# Antibody replacements against a halobacterial output domain

The antibody Fv studied here covers a helix of its target, the loop that follows it and a nearby stretch of the N-terminus. The target is a halobacterial output domain-containing protein from Halobacteria. All structures and binding effects below are computed, not measured.

Target sequence: MTQTLEADSDGVCERIVMAVATLENTEPVELPPLFEAVDPDALTAAFETTESGAERTGRIAFPYAGYDVTVEFGDEPVVTVE

Starting Fv: VH: QVQLQESGPGLVKPSETLSLTCTVSGFSISDYMLHWVRQAPGKGLEWLGVIFDEDITLYNTPFTSRLTISVDTSKNQFSLKLSSVTAADTAVYYCARVEGRPFAHWGQGTLVTVSS VL: EIVLTQSPDFQSVTPKEKVTITCRASQSFSKLLHWYQQKPDQSPKLLIKHASESVSGIPSRFSGSGSGTDFTLTINSLEAEDAATYYCQQGNENPVTFGQGTKLEIK

Backbone model:
């Protein structure tokens, strides 16, 4: 089963953990800490503008709790957990 | 004290949409995974789906095209809509909350009969 | 999907006797198996979690054991109020699945 969620800089880390918790059928506190799988500051920074004010675009992908997590940022940012 | 209570019409016509609401108290609806489970008369328990927060949903495979689970955080409620019902959808419907992994809290259940 | 098969489907039992109900899984998983009691016209009630862990408010005569594919619920000294249907449930993966149920009646 796959989860796809909208994302922003303020909630991206929580959204990843909640999506995995739902797939695992367990409460978030039972999951490994997200910072063991990815630098949370890197995820937050991906949504910040450049010095010229442009939006950053791209993707960050990492394994977490046995799932493949992809964060796509830019015009329509999205998190995919599969 | 954790409480869940189902409400909605007890009779629904074939081909129409079954709509139920679960009202919760004793916890914030956005902090927990919330489930719907049903039981046809004289039969076993069948898991329908789960919602976490407002938009993180997972539906059991037979229901993916017909089932919608949603929340209304202002009323501390979550809802089930099942479209295109038939007599096979006649059941007692339960809302439930997990603690860890098991279903520790259940509503009282509400019978929905699908009949002409 | 993990299929759970309970045994027996039905049992007529005498008060104060020991009752054993089994749950067999189609796939091996650790101890993420839970047991519920359901009395007529009531919602299910959690009895045992994680195969063998006690639940607050549940009488000590209820116990669970097992791992892998074979799990057991035991009622050590049956009381008349224990007449109910019992379900096992796997918590290993979605979709959540339940056993078909075991109905106990008092002789």
């Amino acid at each position: 089963m796959t989860q796809t969620l909208e994302a922003d800089s303020d909630g991206v880390c929580e959204r990843i953990v909640m999506a995995v918790a739902t797939l695992e059928n367990t409460e978030p506190v039972e999951l490994p800490p997200l910072f063991e799988a990815v630098d949370p500051d890197a995820l937050t920074a991906a949504f910040e503008t450049t010095e010229s004010g442009a939006e950053r675009t791209g993707r960050i992908a990492f394994p977490y709790a046995g799932y493949d997590v992809t964060v796509e940022f830019g015009d329509e940012p999205v998190v995919t957990v599969e | 004290q954790v409480q869940l209570q189902e409400s909605g019409p007890g009779l629904v016509k074939p081909s129409e949409t079954l709509s139920l609401t679960c009202t919760v108290s004793g916890f914030s609806i956005s902090d927990y995974m919330l489930h719907w489970v049903r039981q046809a008369p004289g039969k076993g328990l069948e898991w329908l789906g789960v919602i976490f927060d407002e938009d993180i949903t997972l539906y059991n495979t037979p229901f993916t095209s017909r089932l919608t689970i949603s929340v209304d955080t202002s009323k501390n409620q979550f809802s089930l809509k099942l479209s295109s019902v038939t007599a096979a959808d006649t059941a007692v419907y339960y809302c439930a909350r997990v603690e860890g992994r098991p279903f520790a809290h259940w509503g009282q259940g509400t019978l929905v009969t699908v009949s002409s | 999907e993990i299929v759970l098969t309970q045994s027996p489907d039905f049992q007529s039992v005498t008060p104060k006797e020991k009752v054993t109900i089994t749950c067999r899984a189609s796939q091996s998983f650790s101890k993420l198996l839970h047991w519920y009691q359901q009395k007529p016209d009531q919602s299910p009630k959690l009895l045992i979690k994680h195969a063998s862990e006690s639940v607050s408010g549940i009488p000590s005569r209820f116990s669970g054991s097992g791992s892998g594919t074979d799990f057991t619920l035991t009622i050590n000294s049956l009381e008349a109020e224990d007449a109910a249907t019992y379900y096992c449930q796997q918590g290993n993966e979605n979709p959540v699945t339940f056993g078909q149920g075991t109905k106990l009646e008092i002789k």

Antibody residues are marked HC (heavy chain) or LC (light chain), and unmarked residues belong to the target. Numbering is sequential along each chain. Each variant is made from, and compared with, the best design so far, called the reference.

## LC N94->Y

LC N94, in CDR-L3, hydrogen-bonds to the backbone of target T22 and rests against N25. For its replacement by tyrosine, the model expects binding to fall. No reliable pose emerges, so contacts cannot explain the loss. The starting design remains the reference.

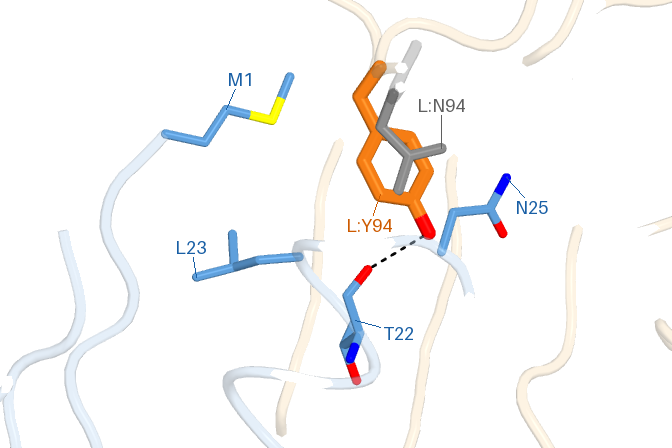
LC N94->Y beside target M1, T22, L23 and N25, with the old side chain gray, the new one orange and target residues blue. The close-ups each come from a single predicted structure, whose polar contacts are dashed; the text counts only contacts that most of the models share.

## HC D53->G

HC D53, in CDR-H2, lies against M18 on the target helix. Relative to the reference, glycine here makes the Fv a better predicted binder. It only grazes M18, so the gain may come from relieved crowding or greater backbone freedom. This variant becomes the reference.

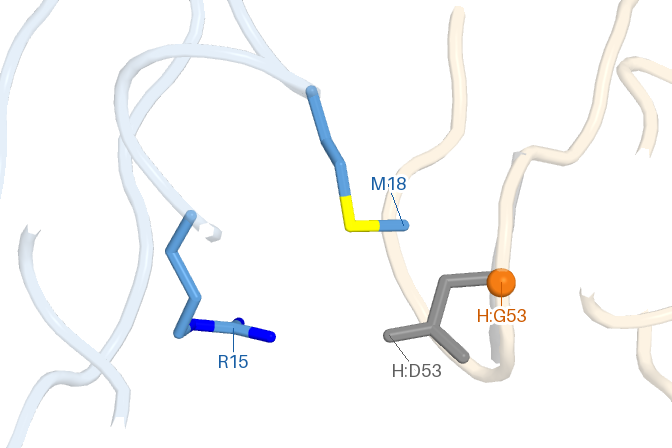
HC D53->G beside target R15 and M18.

## HC I56->M

HC I56, also in CDR-H2, sits against L5, M18 and T22. With methionine in its place, binding drops, according to the model. Methionine keeps L5 and M18 and reaches R15 and A19, but leaves T22. A compact, branched side chain probably fits this patch better, and isoleucine stays.

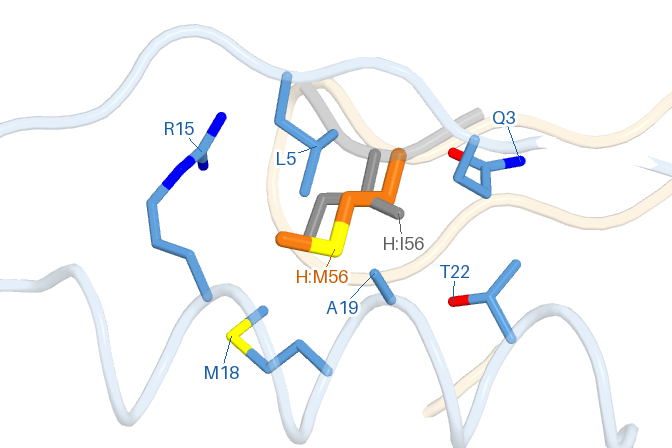
HC I56->M among target L5, R15, M18, A19 and T22.

## HC V98->Y

HC V98, in CDR-H3, makes only glancing contact with E27. Modelling tyrosine here suggests poorer binding. The new side chain meets N25 and hydrogen-bonds to it, so the contacts alone do not explain the decline; the ring may be too bulky. The reference is unchanged.

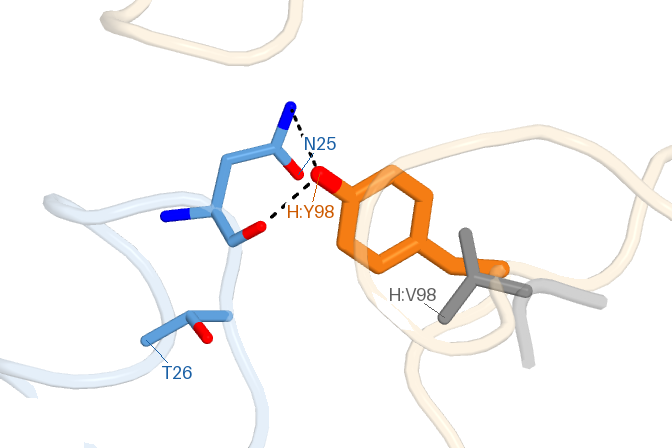
HC V98->Y beside target N25 and T26.

## HC Y59->F and LC V96->I

HC Y59, in CDR-H2, just brushes M1, while LC V96, in CDR-L3, scarcely reaches N25. What phenylalanine and isoleucine do in their respective places is boost predicted binding.

HC F59 remains marginal, whereas LC I96 settles against N25. LC N94 and the backbone of LC G91 gain hydrogen bonds to N25, and LC N94 also meets M1. A closer fit around N25 is a plausible cause, although neither replacement is tested alone. Both enter the reference.

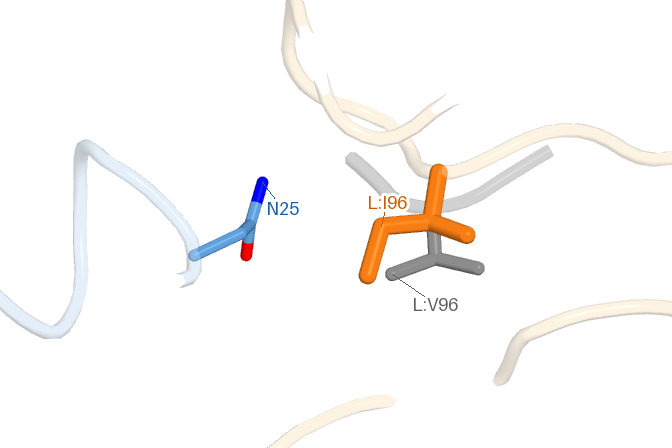
LC V96->I beside target N25.

## HC G53->I

HC G53 has only a faint contact with M18. The likely effect of isoleucine here is that modelled binding gets much weaker. Isoleucine packs against M18, but the backbone-to-backbone hydrogen bond between HC G100 and E27 disappears, HC F52 loses A21, and HC M33 shifts from E27 to T22. Since glycine also outperforms aspartate, a side chain here seems to disturb how the antibody sits. Glycine stays.

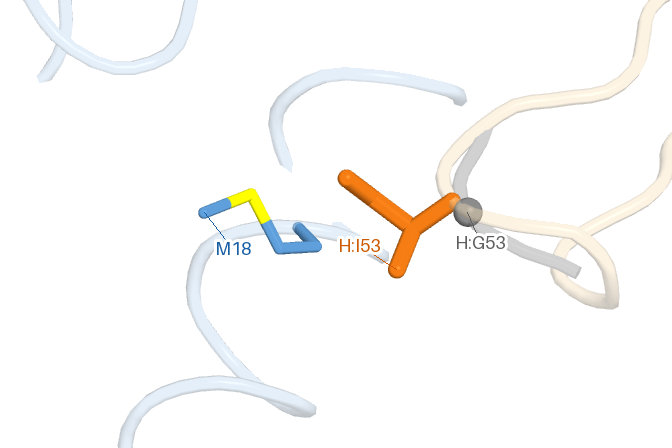
HC G53->I beside target M18.

## HC Y32->P and HC G100->Y

HC Y32, in CDR-H1, grazes E27, while HC G100, in CDR-H3, hydrogen-bonds to that residue through its backbone. For proline and tyrosine at these respective positions, the model expects binding to fall sharply.

HC P32 makes no lasting contact, and HC Y100 lies against E30 without the glycine's hydrogen bonds. HC R97 gains a salt bridge to E27, but HC M33 loses E27 and LC G91 loses its bond to N25. Either replacement could distort its loop, and neither is kept.

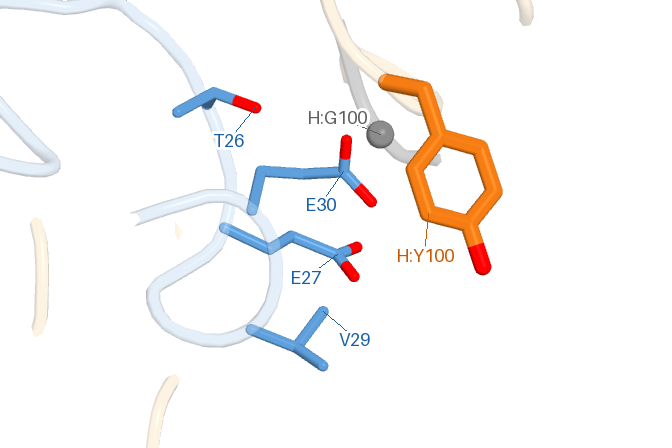
HC G100->Y beside target T26, E27, V29 and E30.

## HC E99->Y

HC E99, in CDR-H3, is at the edge of contact with E27. Relative to the reference, tyrosine makes the Fv a poorer predicted binder. It engages E27 no more closely, and HC M33 loses its contact there. Removing a negative charge near an acidic residue might seem helpful, but an indirect cost in packing may outweigh any benefit. Glutamate stays.

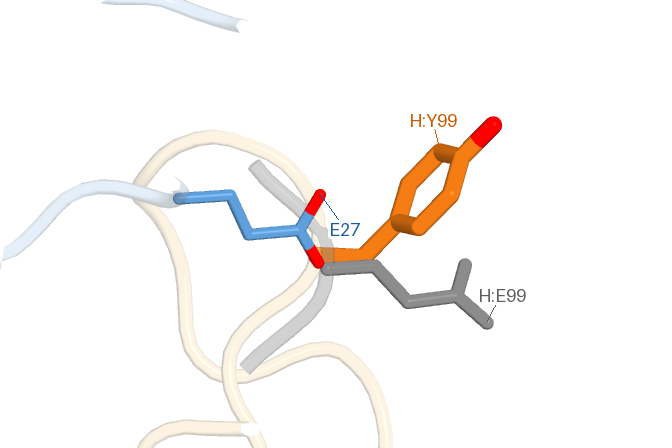
HC E99->Y beside target E27.

## LC I96->S

LC I96 rests against N25. With serine in its place, binding drops in the model. Serine has no stable target contact. HC M33 trades E27 for T22 and N25, and LC N94 bonds to the T22 backbone, while HC F52 loses A21 and HC G100 loses its bond to the E27 backbone. The larger, nonpolar isoleucine probably helps hold the target loop in register, and it is retained.

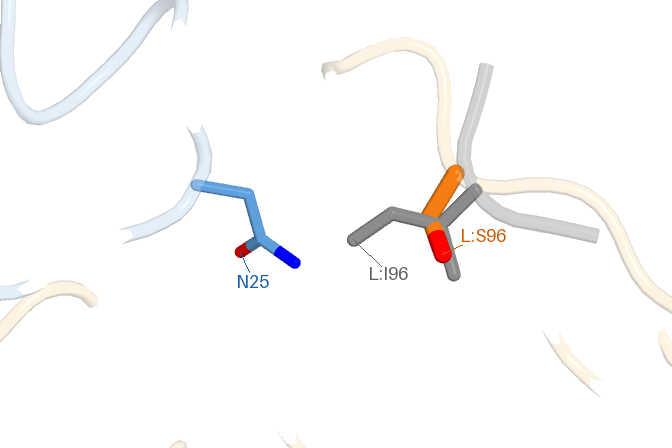
LC I96->S beside target N25.

## LC N94->I

LC N94 now touches M1 and hydrogen-bonds to N25 and the backbone of L23. Modelling isoleucine here suggests much poorer binding. It touches M1 and N25, but its hydrocarbon side chain can form neither hydrogen bond, which probably accounts for much of the loss. Heavy-chain packing also shifts from A21 and E27 toward T22. Asparagine stays.

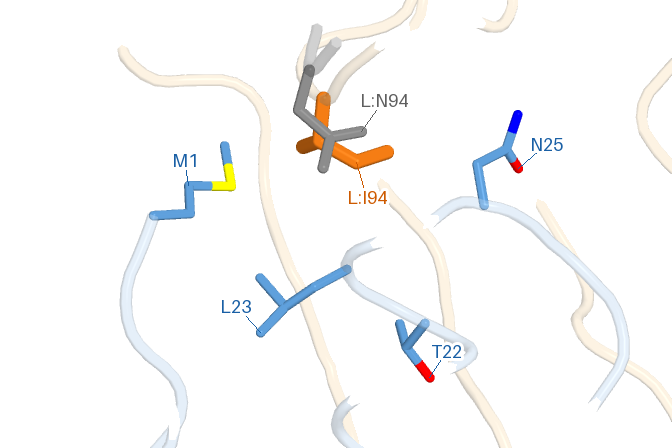
LC N94->I among target M1, T22, L23 and N25.

## HC V98->I

HC V98 still only brushes E27. What isoleucine does here is raise predicted binding. One carbon larger, it packs against both T26 and E27. It seems to fill a small space that valine leaves open and tyrosine fits poorly. This variant becomes the reference.

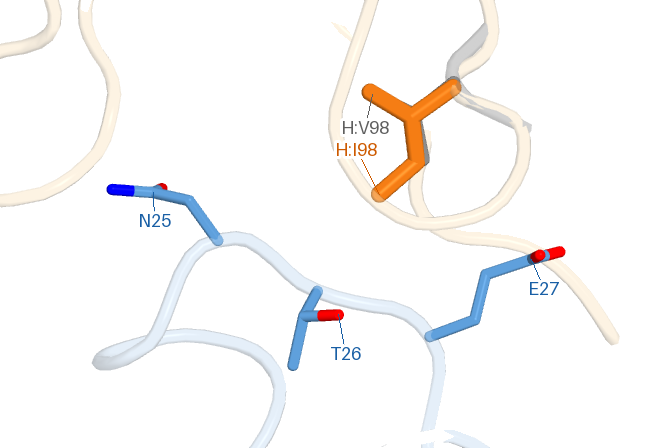
HC V98->I beside target N25, T26 and E27.

## HC G100->Y

The backbone of HC G100 now hydrogen-bonds to both T26 and E27. The likely effect of tyrosine alone is that computed binding gets much weaker. The ring lies against E27 and E30, and LC P95 reaches M1, but the glycine's hydrogen bonds vanish and HC I98 loses E27. Having no side chain probably lets glycine bring its backbone close to the target loop. The reference stands.

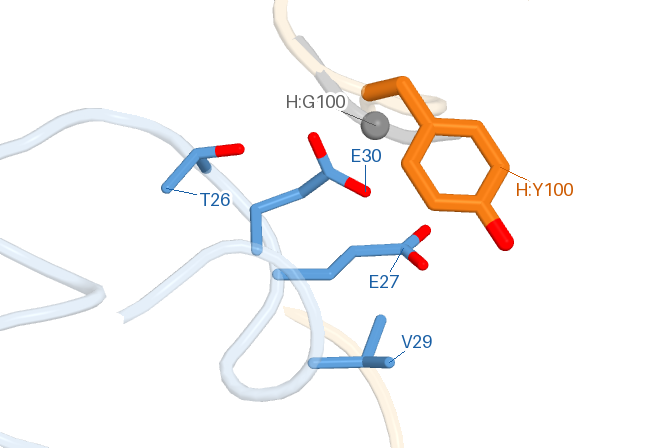
HC G100->Y with target T26, E27, V29 and E30.

## HC I56->Y

HC I56 packs against L5, M18 and T22. For tyrosine here, the model expects binding to fall. Tyrosine keeps those partners, adds A19 and hydrogen-bonds to R15. Elsewhere, however, HC G100 loses its bond to the E27 backbone and LC G91 its bond to N25. As with methionine, a longer reach seems to compromise the overall fit. Isoleucine stays.

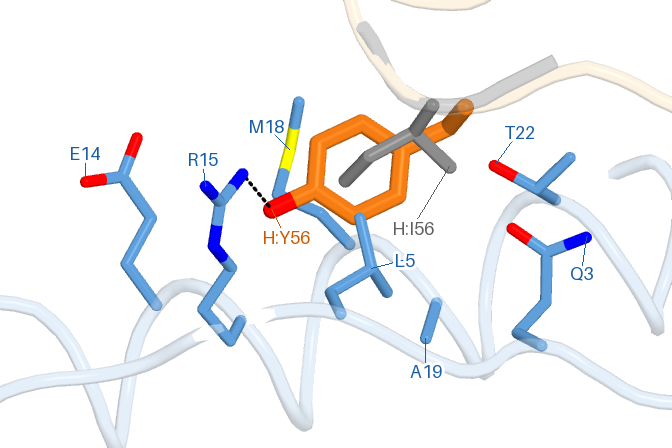
HC I56->Y among target L5, R15, M18, A19 and T22.

## HC G100->N and LC N94->F

HC G100 hydrogen-bonds to T26 and E27, and LC N94 to L23 and N25. Relative to the reference, asparagine and phenylalanine in their respective places make the Fv a far poorer predicted binder.

HC N100 retains only a bond from its backbone to E27, and LC F94 touches M1, L23 and N25 without hydrogen bonding. N25 gains a bond to HC H35 but loses the one to LC G91. The depleted polar network is a likely cause, though the two effects cannot be separated. Neither replacement is kept.

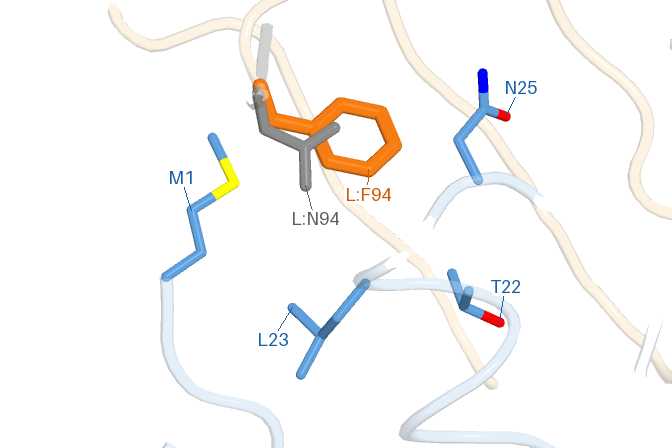
LC N94->F among target M1, T22, L23 and N25.

## HC V50->L and HC E99->R

HC V50, in CDR-H2, lightly touches T22, as HC E99 does E27. With leucine and arginine in their respective places, binding drops steeply, according to the model. The antibody cannot be placed reliably on the target, so the cause remains unclear. The reference is unchanged.

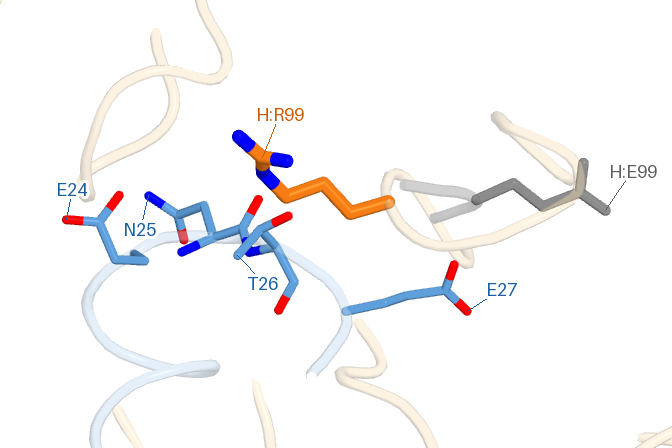
HC E99->R, laid onto the reference pose, beside target E24, N25, T26 and E27.

## The resulting design

The best design of the series combines HC D53->G, HC Y59->F, HC V98->I and LC V96->I. It is predicted to bind far better than the starting Fv, and its interface is modelled with confidence.

Final Fv: VH: QVQLQESGPGLVKPSETLSLTCTVSGFSISDYMLHWVRQAPGKGLEWLGVIFGEDITLFNTPFTSRLTISVDTSKNQFSLKLSSVTAADTAVYYCARIEGRPFAHWGQGTLVTVSS VL: EIVLTQSPDFQSVTPKEKVTITCRASQSFSKLLHWYQQKPDQSPKLLIKHASESVSGIPSRFSGSGSGTDFTLTINSLEAEDAATYYCQQGNENPITFGQGTKLEIK

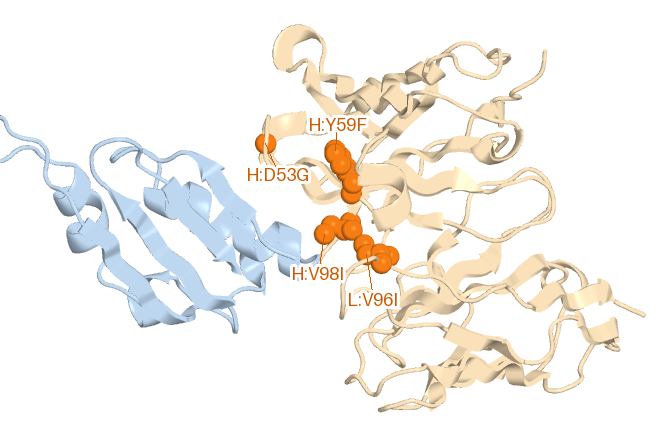
The whole final complex, with the target pale blue, the antibody pale orange and side chains that differ from the start as orange spheres.

## What this target wants from a binder

Along target residues L23 to E27, the predictions favor hydrogen bonds supported by snug packing. Glycine at HC 100 offers its backbone to T26 and E27, asparagine at LC 94 bonds to L23 and N25, and the LC G91 backbone also holds N25. HC R101 forms a salt bridge with E24. Isoleucines at HC 98 and LC 96, together with HC M33, supply the packing.

Over the helix and N-terminus, the favored design uses hydrophobic side chains at HC F52, HC I56 and HC L58, a salt bridge from HC D55 to R15, and a backbone hydrogen bond from HC T57 to Q3. Of these positions only HC 56 is varied, and it prefers isoleucine. Nearby, HC 53 does best as glycine.

The predictions argue against side-chain bulk at HC 53 or HC 100, longer residues at HC 56, tyrosine at HC 98 or HC 99, serine at LC 96, and aromatic or nonpolar residues at LC 94. Extra local contact tends not to pay when it costs hydrogen bonds to the target loop.